# Fitting an antibody Fv to a DUF4265 protein

The surface this antibody covers spans a helix, several strands and their neighbouring loops, with aromatic side chains lying among charged ones. It belongs to a DUF4265 domain-containing protein from Neisseriaceae.

Target sequence: MKKIFFKLTIKDGYPPVSEESIWGDKVEDNIFKIKNIPFYTKDVSFDDTVSVIEKNENLYYKKTVKSSGNSTIRVIFFSEEEIDECISHFEEMGCDYEKFSSNFISINIPITLNIEIVLNYLEYLSSKEIADYEYGKISQ

Starting Fv: VH: EVKLLESGGGLVKPGGSLKLSCTASGIILSNSITSWVRQIPEKRLEWVASIMLTGYTYYPDSVAGRFTISRDNVRNILYLQMSSLRSEDTALYYCARGRLLSYWGQGTLVTVSS VL: DIVMTQAAFSNPVTLGTSASISCRSTKSVVDPYGLLLLYWYLQKPGQSPQLLIYQVSNRFSGVPNRFSSSGSGTDFTLRISRVEAEDVGVYYCAQRDGESITFGGGTKLEIK

Computed backbone of the complex, before any changes:
Amino acid sequence: MKKIFFKLTIKDGYPPVSEESIWGDKVEDNIFKIKNIPFYTKDVSFDDTVSVIEKNENLYYKKTVKSSGNSTIRVIFFSEEEIDECISHFEEMGCDYEKFSSNFISINIPITLNIEIVLNYLEYLSSKEIADYEYGKISQ
Amino acid sequence: EVKLLESGGGLVKPGGSLKLSCTASGIILSNSITSWVRQIPEKRLEWVASIMLTGYTYYPDSVAGRFTISRDNVRNILYLQMSSLRSEDTALYYCARGRLLSYWGQGTLVTVSS
Amino acid sequence: DIVMTQAAFSNPVTLGTSASISCRSTKSVVDPYGLLLLYWYLQKPGQSPQLLIYQVSNRFSGVPNRFSSSGSGTDFTLRISRVEAEDVGVYYCAQRDGESITFGGGTKLEIK
Repeated sequence: MKKIFFKLTIKDGYPPVSEESIWGDKVEDNIFKIKNIPFYTKDVSFDDTVSVIEKNENLYYKKTVKSSGNSTIRVIFFSEEEIDECISHFEEMGCDYEKFSSNFISINIPITLNIEIVLNYLEYLSSKEIADYEYGKISQ
Repeated sequence: EVKLLESGGGLVKPGGSLKLSCTASGIILSNSITSWVRQIPEKRLEWVASIMLTGYTYYPDSVAGRFTISRDNVRNILYLQMSSLRSEDTALYYCARGRLLSYWGQGTLVTVSS
Repeated sequence: DIVMTQAAFSNPVTLGTSASISCRSTKSVVDPYGLLLLYWYLQKPGQSPQLLIYQVSNRFSGVPNRFSSSGSGTDFTLRISRVEAEDVGVYYCAQRDGESITFGGGTKLEIK
């Protein structure tokens, strides 16, 4: 696997980071499949196929050449007491997750899972003041 | 107990600038989407800015390029920097917390008048 | 652009009877992610708005069950059974479309 760098579009100083590195597996020359769940970029989701440009031994995202159909959502929890139960529920639905911090995660929603089910749960969590959520790349 | 308190409103001339603050207690602002919503007294509500969990910011066309939302995570304060103010920007400005806009402050009045 | 339209006033109601408040969008609005993110807020006199209903028909925490909401496509209705004096205020519908939020003009509930 190699790291692929994604330049982030910053508007008025936000987001607070200018780039994100994401793991990819080489498919062919300058073509990689994304192999972790993005946290900041809205350009790709897990298993998207991308083209890259090499600069100074680093690989930079150029464009998505084939969408996996997977979607990405960021979730932050207000407290730690309910995190493990909520994560287990996402996994039971068929989502994967990666932690950015102890209370901030990114979830992958595979193309085979009806995103409405996941969004209904997220709206419920927000209504109970357990979590809040933000869209990444949404493909469905 | 969660409390949101807006401040920094006042009278300003057209073309002027003003910076609003929203202080929060009982919550960490960076753990939620936070937004500014304005209201002409007893009239319609208009969303004017949001800052996302990741820090992305969004604005409607009516204020884009003139208003800037920001957050000081150390002090737990949400800001709205307003510039090139117009009479149409006269409103009561609320901060609101969460994607559902489930908690609102009491608002701070901005009056743009010659 | 999506416009959310509400009548400025409801028909005045007698305490203890039911009221209905309508909200209409200018076109069928489905979140491009397949979910109708329609909300209702109440602003009581002298107060800031409070959330009543999320995602078309779900009551927010602490909202009495005499509040209900339904709808689809372009048409949505908030219904209040057994109206009480404390229900007086302006009712706003709102729709989230991605990161953007659009409010209706508000409907003032009046008691006879």

Antibody residues carry H: for the heavy chain or L: for the light chain, and target residues have no prefix. Numbering runs sequentially along each chain. All structures and outcomes are computed rather than measured, with each mutation judged by how a model rates the predicted interface. Every mutant is compared with the baseline, the best design so far.

## 1. H:L100Q

What happens when a leucine in CDR-H3 becomes glutamine?

Prediction: The mutant ranks higher and becomes the baseline. H:Leu100 rests against Ser126 and Ser127 on the target helix. Glutamine keeps those contacts and adds hydrogen bonds to the Glu123 side chain and the backbone of Glu123 and Ser127. An amide appears to suit this polar patch better than a hydrocarbon does.

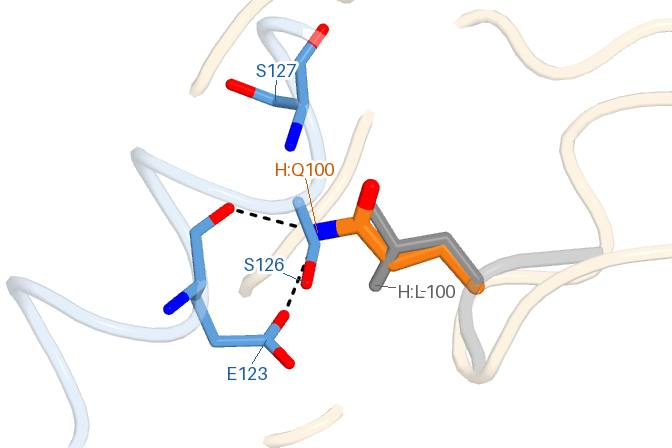
H:L100Q beside Glu123, Ser126 and Ser127, with the old side chain gray, the new one orange and target residues blue. Throughout, dashed lines are the polar contacts of just the one model drawn; the text goes by what most predictions agree on, which may be fewer bonds.

## 2. H:N31D, H:T54V, H:T57V

How does an aspartate in CDR-H1 fare alongside two valines in CDR-H2?

Prediction: It comes out far behind, and the baseline stays. H:Thr54 lies among Phe39, Tyr40 and Arg74 and hydrogen-bonds to Glu134. Valine keeps the backbone bond to Glu134 but loses the side-chain bond, Phe39 and Arg74. H:Asp31 trades Phe78 for a hydrogen bond to Asn103, and H:Val57 shifts from Tyr14 to Lys11. The missing H:Thr54 hydroxyl is a plausible cause, though it is not tested alone.

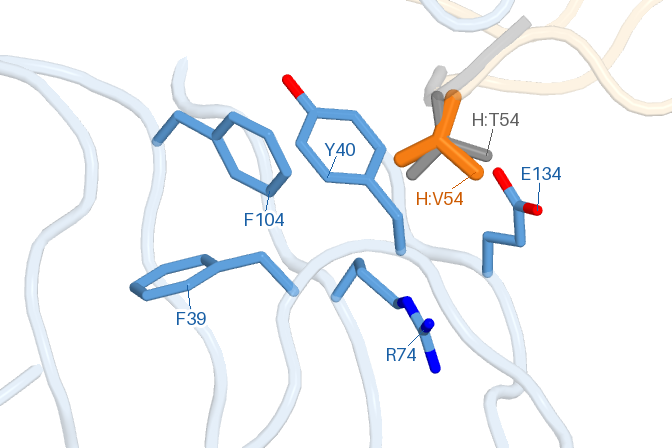
H:T54V with Phe39, Tyr40, Arg74, Phe104 and Glu134.

## 3. H:N31L, H:Q100L, L:V56A

What if leucine enters CDR-H1 and returns to CDR-H3, while a CDR-L2 valine shrinks?

Prediction: The predicted effect is strongly negative, so none is kept. H:Leu31 touches Ile76 and Phe78 just as asparagine does, and neither L:Val56 nor its replacement steadily meets the target. Removing H:Gln100 erases its hydrogen bonds to the helix, which, given mutant 1, probably explains part of the drop.

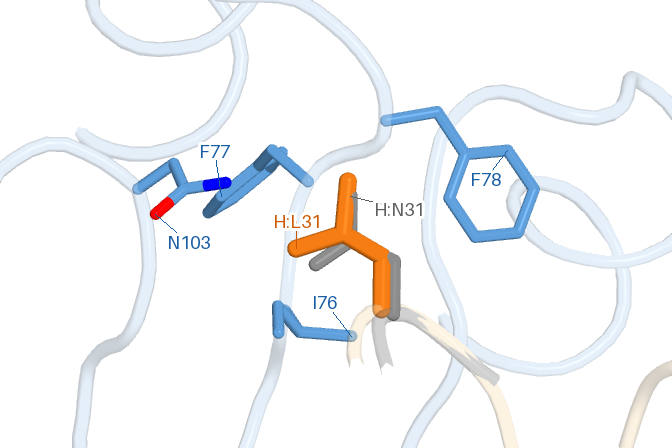
H:N31L with Ile76, Phe77, Phe78 and Asn103.

## 4. L:Y39R

What does arginine do in place of this CDR-L1 tyrosine?

Prediction: The mutant is expected to be a weaker binder and is set aside. L:Tyr39 hydrogen-bonds to Glu123. Arginine could in principle form a salt bridge there, yet it only grazes the glutamate. Placement of the donor seems to matter more than opposite charge.

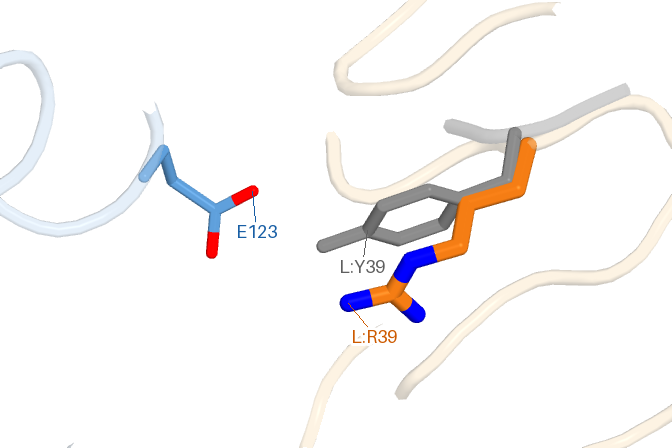
L:Y39R with Glu123.

## 5. H:I51V, H:Y58K, H:Y59V

Suppose CDR-H2 has an isoleucine shortened and two tyrosines replaced. What follows?

Prediction: This mutant ranks far lower and is dropped. In the baseline, H:Ile51 leans on Tyr14, H:Tyr58 hydrogen-bonds to Lys42, and H:Tyr59 brushes Lys11 and Asp12. None of the replacements holds a steady contact. Valine may be too short to reach Tyr14, and lysine may repel Lys42, but the effects cannot be separated.

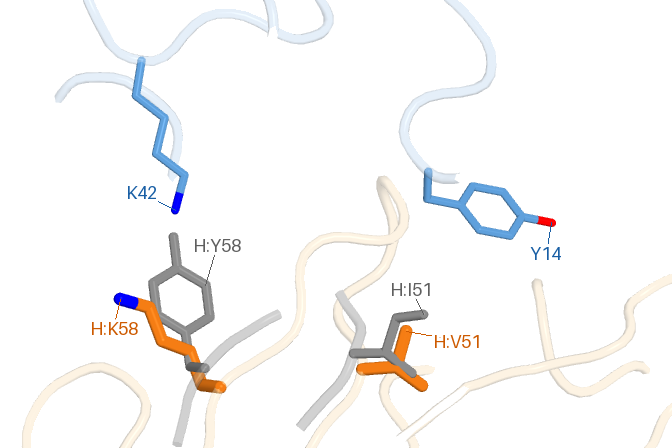
H:I51V and H:Y58K with Tyr14 and Lys42.

## 6. L:F60L

Does it matter whether this CDR-L2 side chain is aromatic?

Prediction: The mutation is predicted to be harmless, but brings no gain, so phenylalanine stays. Leucine makes a fainter contact with Ser127, while contacts appear elsewhere, including a hydrogen bond from L:Ser61 to Lys128. The ring looks dispensable.

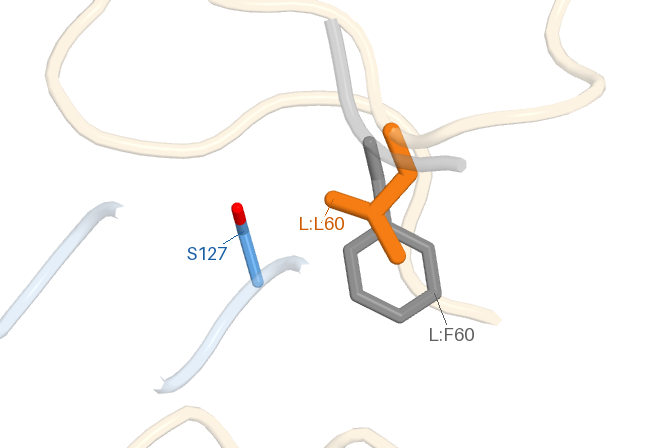
L:F60L with Ser127.

## 7. H:L53V

What comes of exchanging a CDR-H2 leucine for valine?

Prediction: A much weaker binder is expected, and leucine stays. H:Leu53 nestles among Ile76, Phe104, Asp132, Tyr133 and Glu134, with a backbone hydrogen bond to Glu134. The mutant cannot be placed reliably on the target, so its contacts are unknown. Valine, shorter and branched nearer the backbone, may fill this site poorly.

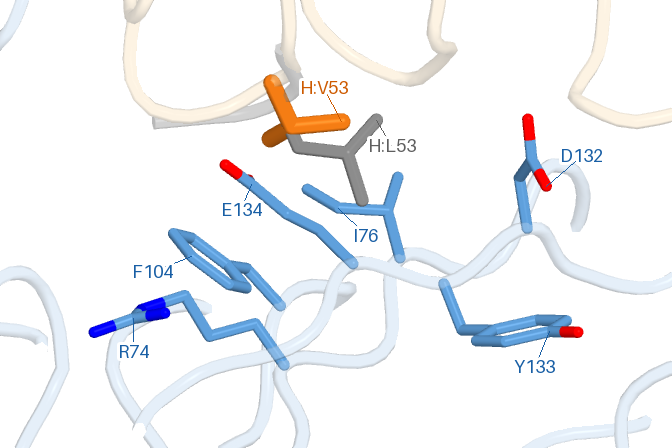
H:L53V with Ile76, Phe104, Asp132, Tyr133 and Glu134.

## 8. H:G98Y

How does the design respond when a CDR-H3 glycine becomes tyrosine?

Prediction: It falls far behind, and glycine is retained. H:Gly98 scarcely meets Asp132, whereas tyrosine lies against both Asp132 and Phe78. However, H:Ile51 loses Tyr14, H:Leu53 loses Asp132 and H:Thr54 loses Phe39. The added bulk seems to gain local contact by unseating CDR-H2.

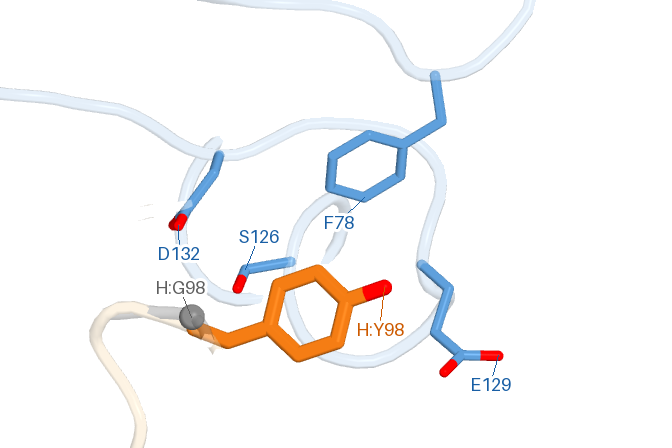
H:G98Y with Phe78, Ser126, Glu129 and Asp132.

## 9. H:I51L, H:Y58N

What about leucine and asparagine at these CDR-H2 positions?

Prediction: The pair comes out ahead and joins the baseline. H:Leu51 maintains the Tyr14 contact that valine loses in mutant 5. H:Asn58 gives up the bond to Lys42, while neighbouring H:Tyr59 gains one to Asp12. That Lys42 bond is apparently not essential, but neither mutation can be credited alone.

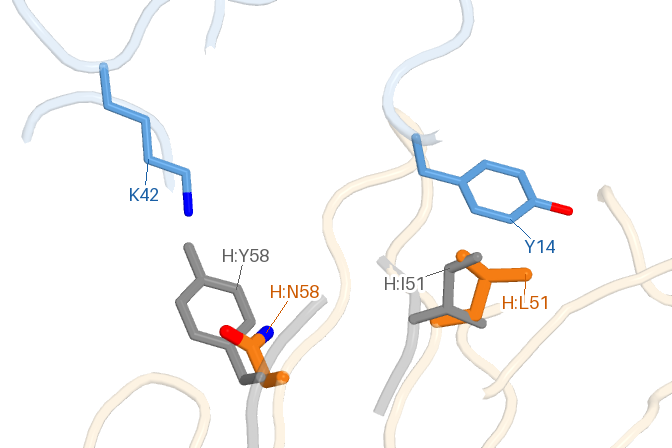
H:I51L and H:Y58N with Tyr14 and Lys42.

## 10. H:L51H, L:G34Y, L:F60L

Where does a mutant land with histidine in CDR-H2, tyrosine in CDR-L1 and leucine in CDR-L2?

Prediction: It ranks lower, leaving the baseline unchanged. H:His51 still meets Tyr14 and L:Leu60 still meets Ser127, but L:Tyr34 lacks glycine's glancing contact with Glu116. Elsewhere, H:Tyr56 loses Pro15 and its bond to the Tyr40 backbone. Since L:F60L alone is neutral in mutant 6, suspicion falls on the other two.

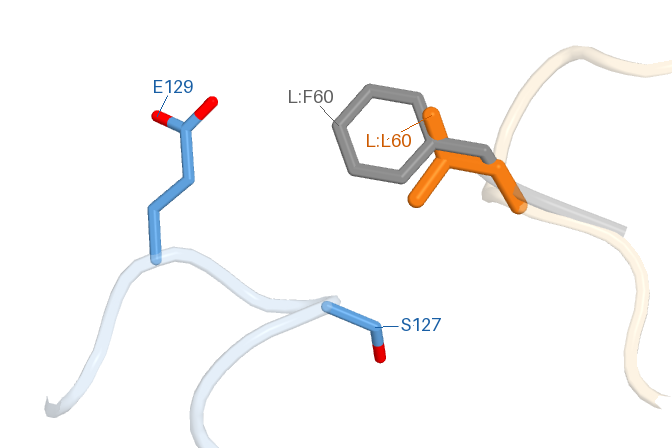
L:F60L with Ser127 and Glu129.

## 11. H:T57I, L:D31P

What is the effect of isoleucine in CDR-H2 together with proline in CDR-L1?

Prediction: The mutant ranks about level and is not adopted. Isoleucine touches Tyr14 as threonine does, and neither L:Asp31 nor L:Pro31 has a steady target partner. H:Arg99 loses a hydrogen bond to Tyr133 at no evident net cost.

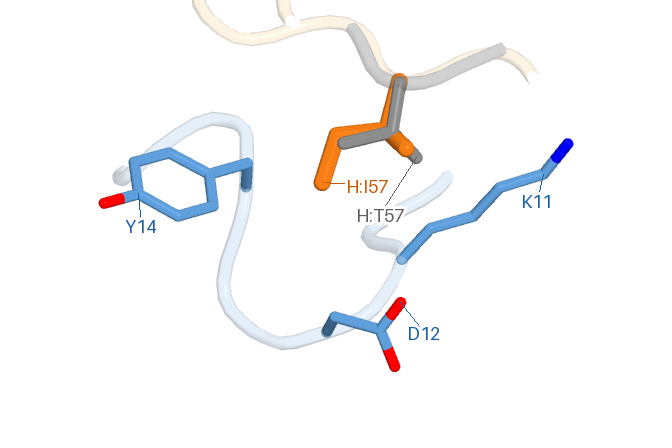
H:T57I with Lys11, Asp12 and Tyr14.

## 12. H:Y56Q

How does glutamine compare with tyrosine here in CDR-H2?

Prediction: The mutation is predicted to be harmful and is discarded. H:Tyr56 lies against Pro15 and Lys42 and hydrogen-bonds to the Tyr40 backbone. Glutamine offers only a hydrogen bond to Lys42, which probably cannot replace the ring's broad contact.

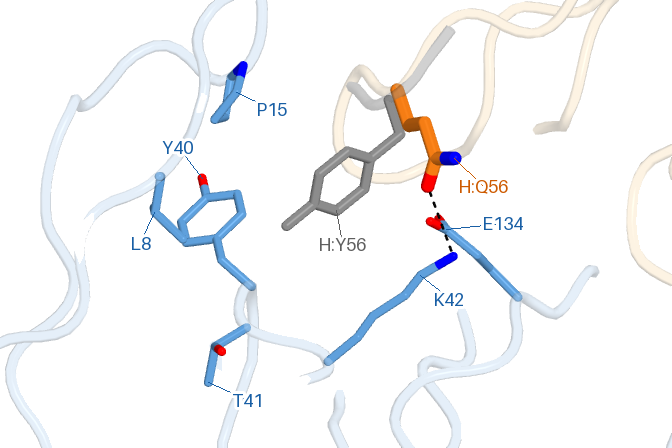
H:Y56Q with Pro15, Tyr40 and Lys42.

## 13. H:Y56F, L:D31P, L:L37N

And if that tyrosine becomes phenylalanine, while CDR-L1 takes proline and asparagine?

Prediction: The predicted effect is positive, and all three enter the baseline. H:Phe56 loses the hydroxyl's hydrogen bond but sits against Pro15 and Tyr40. L:Asn37 exchanges leucine's contact with Glu123 for a hydrogen bond to Tyr135, and L:Pro31 just skims Glu116. Read with mutant 12, this suggests that the ring matters more than its hydroxyl, although the source of the gain is not isolated.

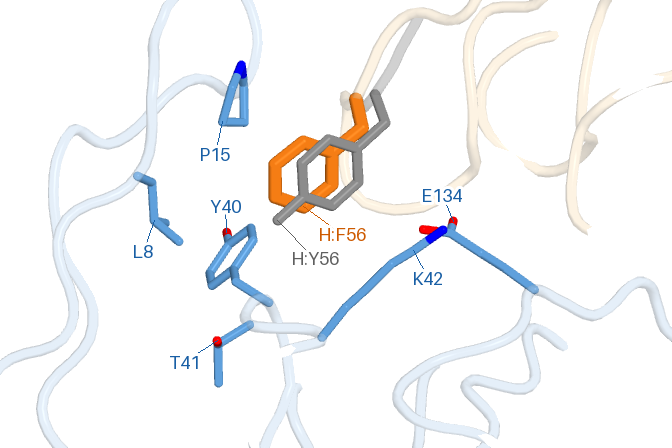
H:Y56F with Pro15, Tyr40 and Lys42.

## 14. H:R97F

What happens when a CDR-H3 arginine becomes phenylalanine?

Prediction: The mutant ranks far lower, so arginine remains. Both side chains contact Phe78. H:Ser32 gains a bond to Asp132, but H:Gln100 loses its bond to the Ser127 backbone, and H:Thr57 and H:Ser70 lose Tyr14. The local contact does not explain the drop; arginine may help position the loops.

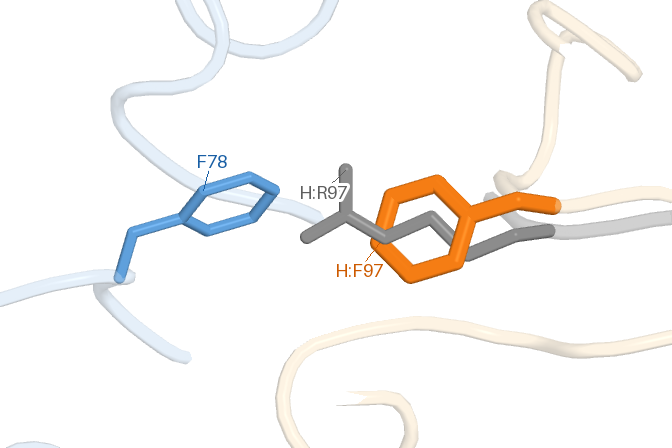
H:R97F with Phe78.

## What this target wants

The best design is mutant 13, which ranks far higher than the start. It carries H:I51L, H:Y56F, H:Y58N, H:L100Q, L:D31P and L:L37N, and its interface is predicted with confidence.

Final Fv: VH: EVKLLESGGGLVKPGGSLKLSCTASGIILSNSITSWVRQIPEKRLEWVASLMLTGFTNYPDSVAGRFTISRDNVRNILYLQMSSLRSEDTALYYCARGRQLSYWGQGTLVTVSS VL: DIVMTQAAFSNPVTLGTSASISCRSTKSVVPPYGLLNLYWYLQKPGQSPQLLIYQVSNRFSGVPNRFSSSGSGTDFTLRISRVEAEDVGVYYCAQRDGESITFGGGTKLEIK

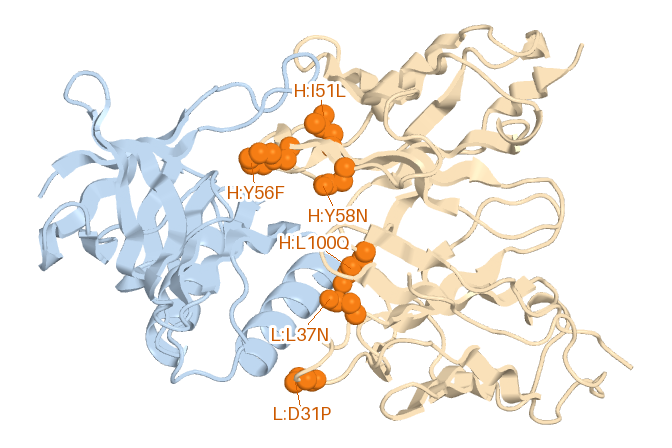
The whole final complex, with the target pale blue, the binder pale orange and side chains that differ from the start as orange spheres.

Along the target's strands and loops, the predictions favor a closely fitted CDR-H2, with H:Leu53 against Ile76 and Phe104 and an aromatic ring at H:56 beside Pro15. Combined mutations suggest, less firmly, keeping the H:Thr54 hydroxyl for Glu134 and leucine or isoleucine at H:51 for Tyr14.

Along the helix, they favor neutral hydrogen-bond donors, H:Gln100 and L:Tyr39, facing Glu123. Nearby, L:Asn37 may help by reaching Tyr135. In CDR-H3 they favor retaining H:Arg97 and the small H:Gly98, while L:60 tolerates leucine.

The changes to avoid, according to the predictions, are shortening H:Leu53, removing the ring at H:56, replacing L:Tyr39 with arginine, and putting aromatic side chains at H:97 or H:98, however inviting Phe78 looks.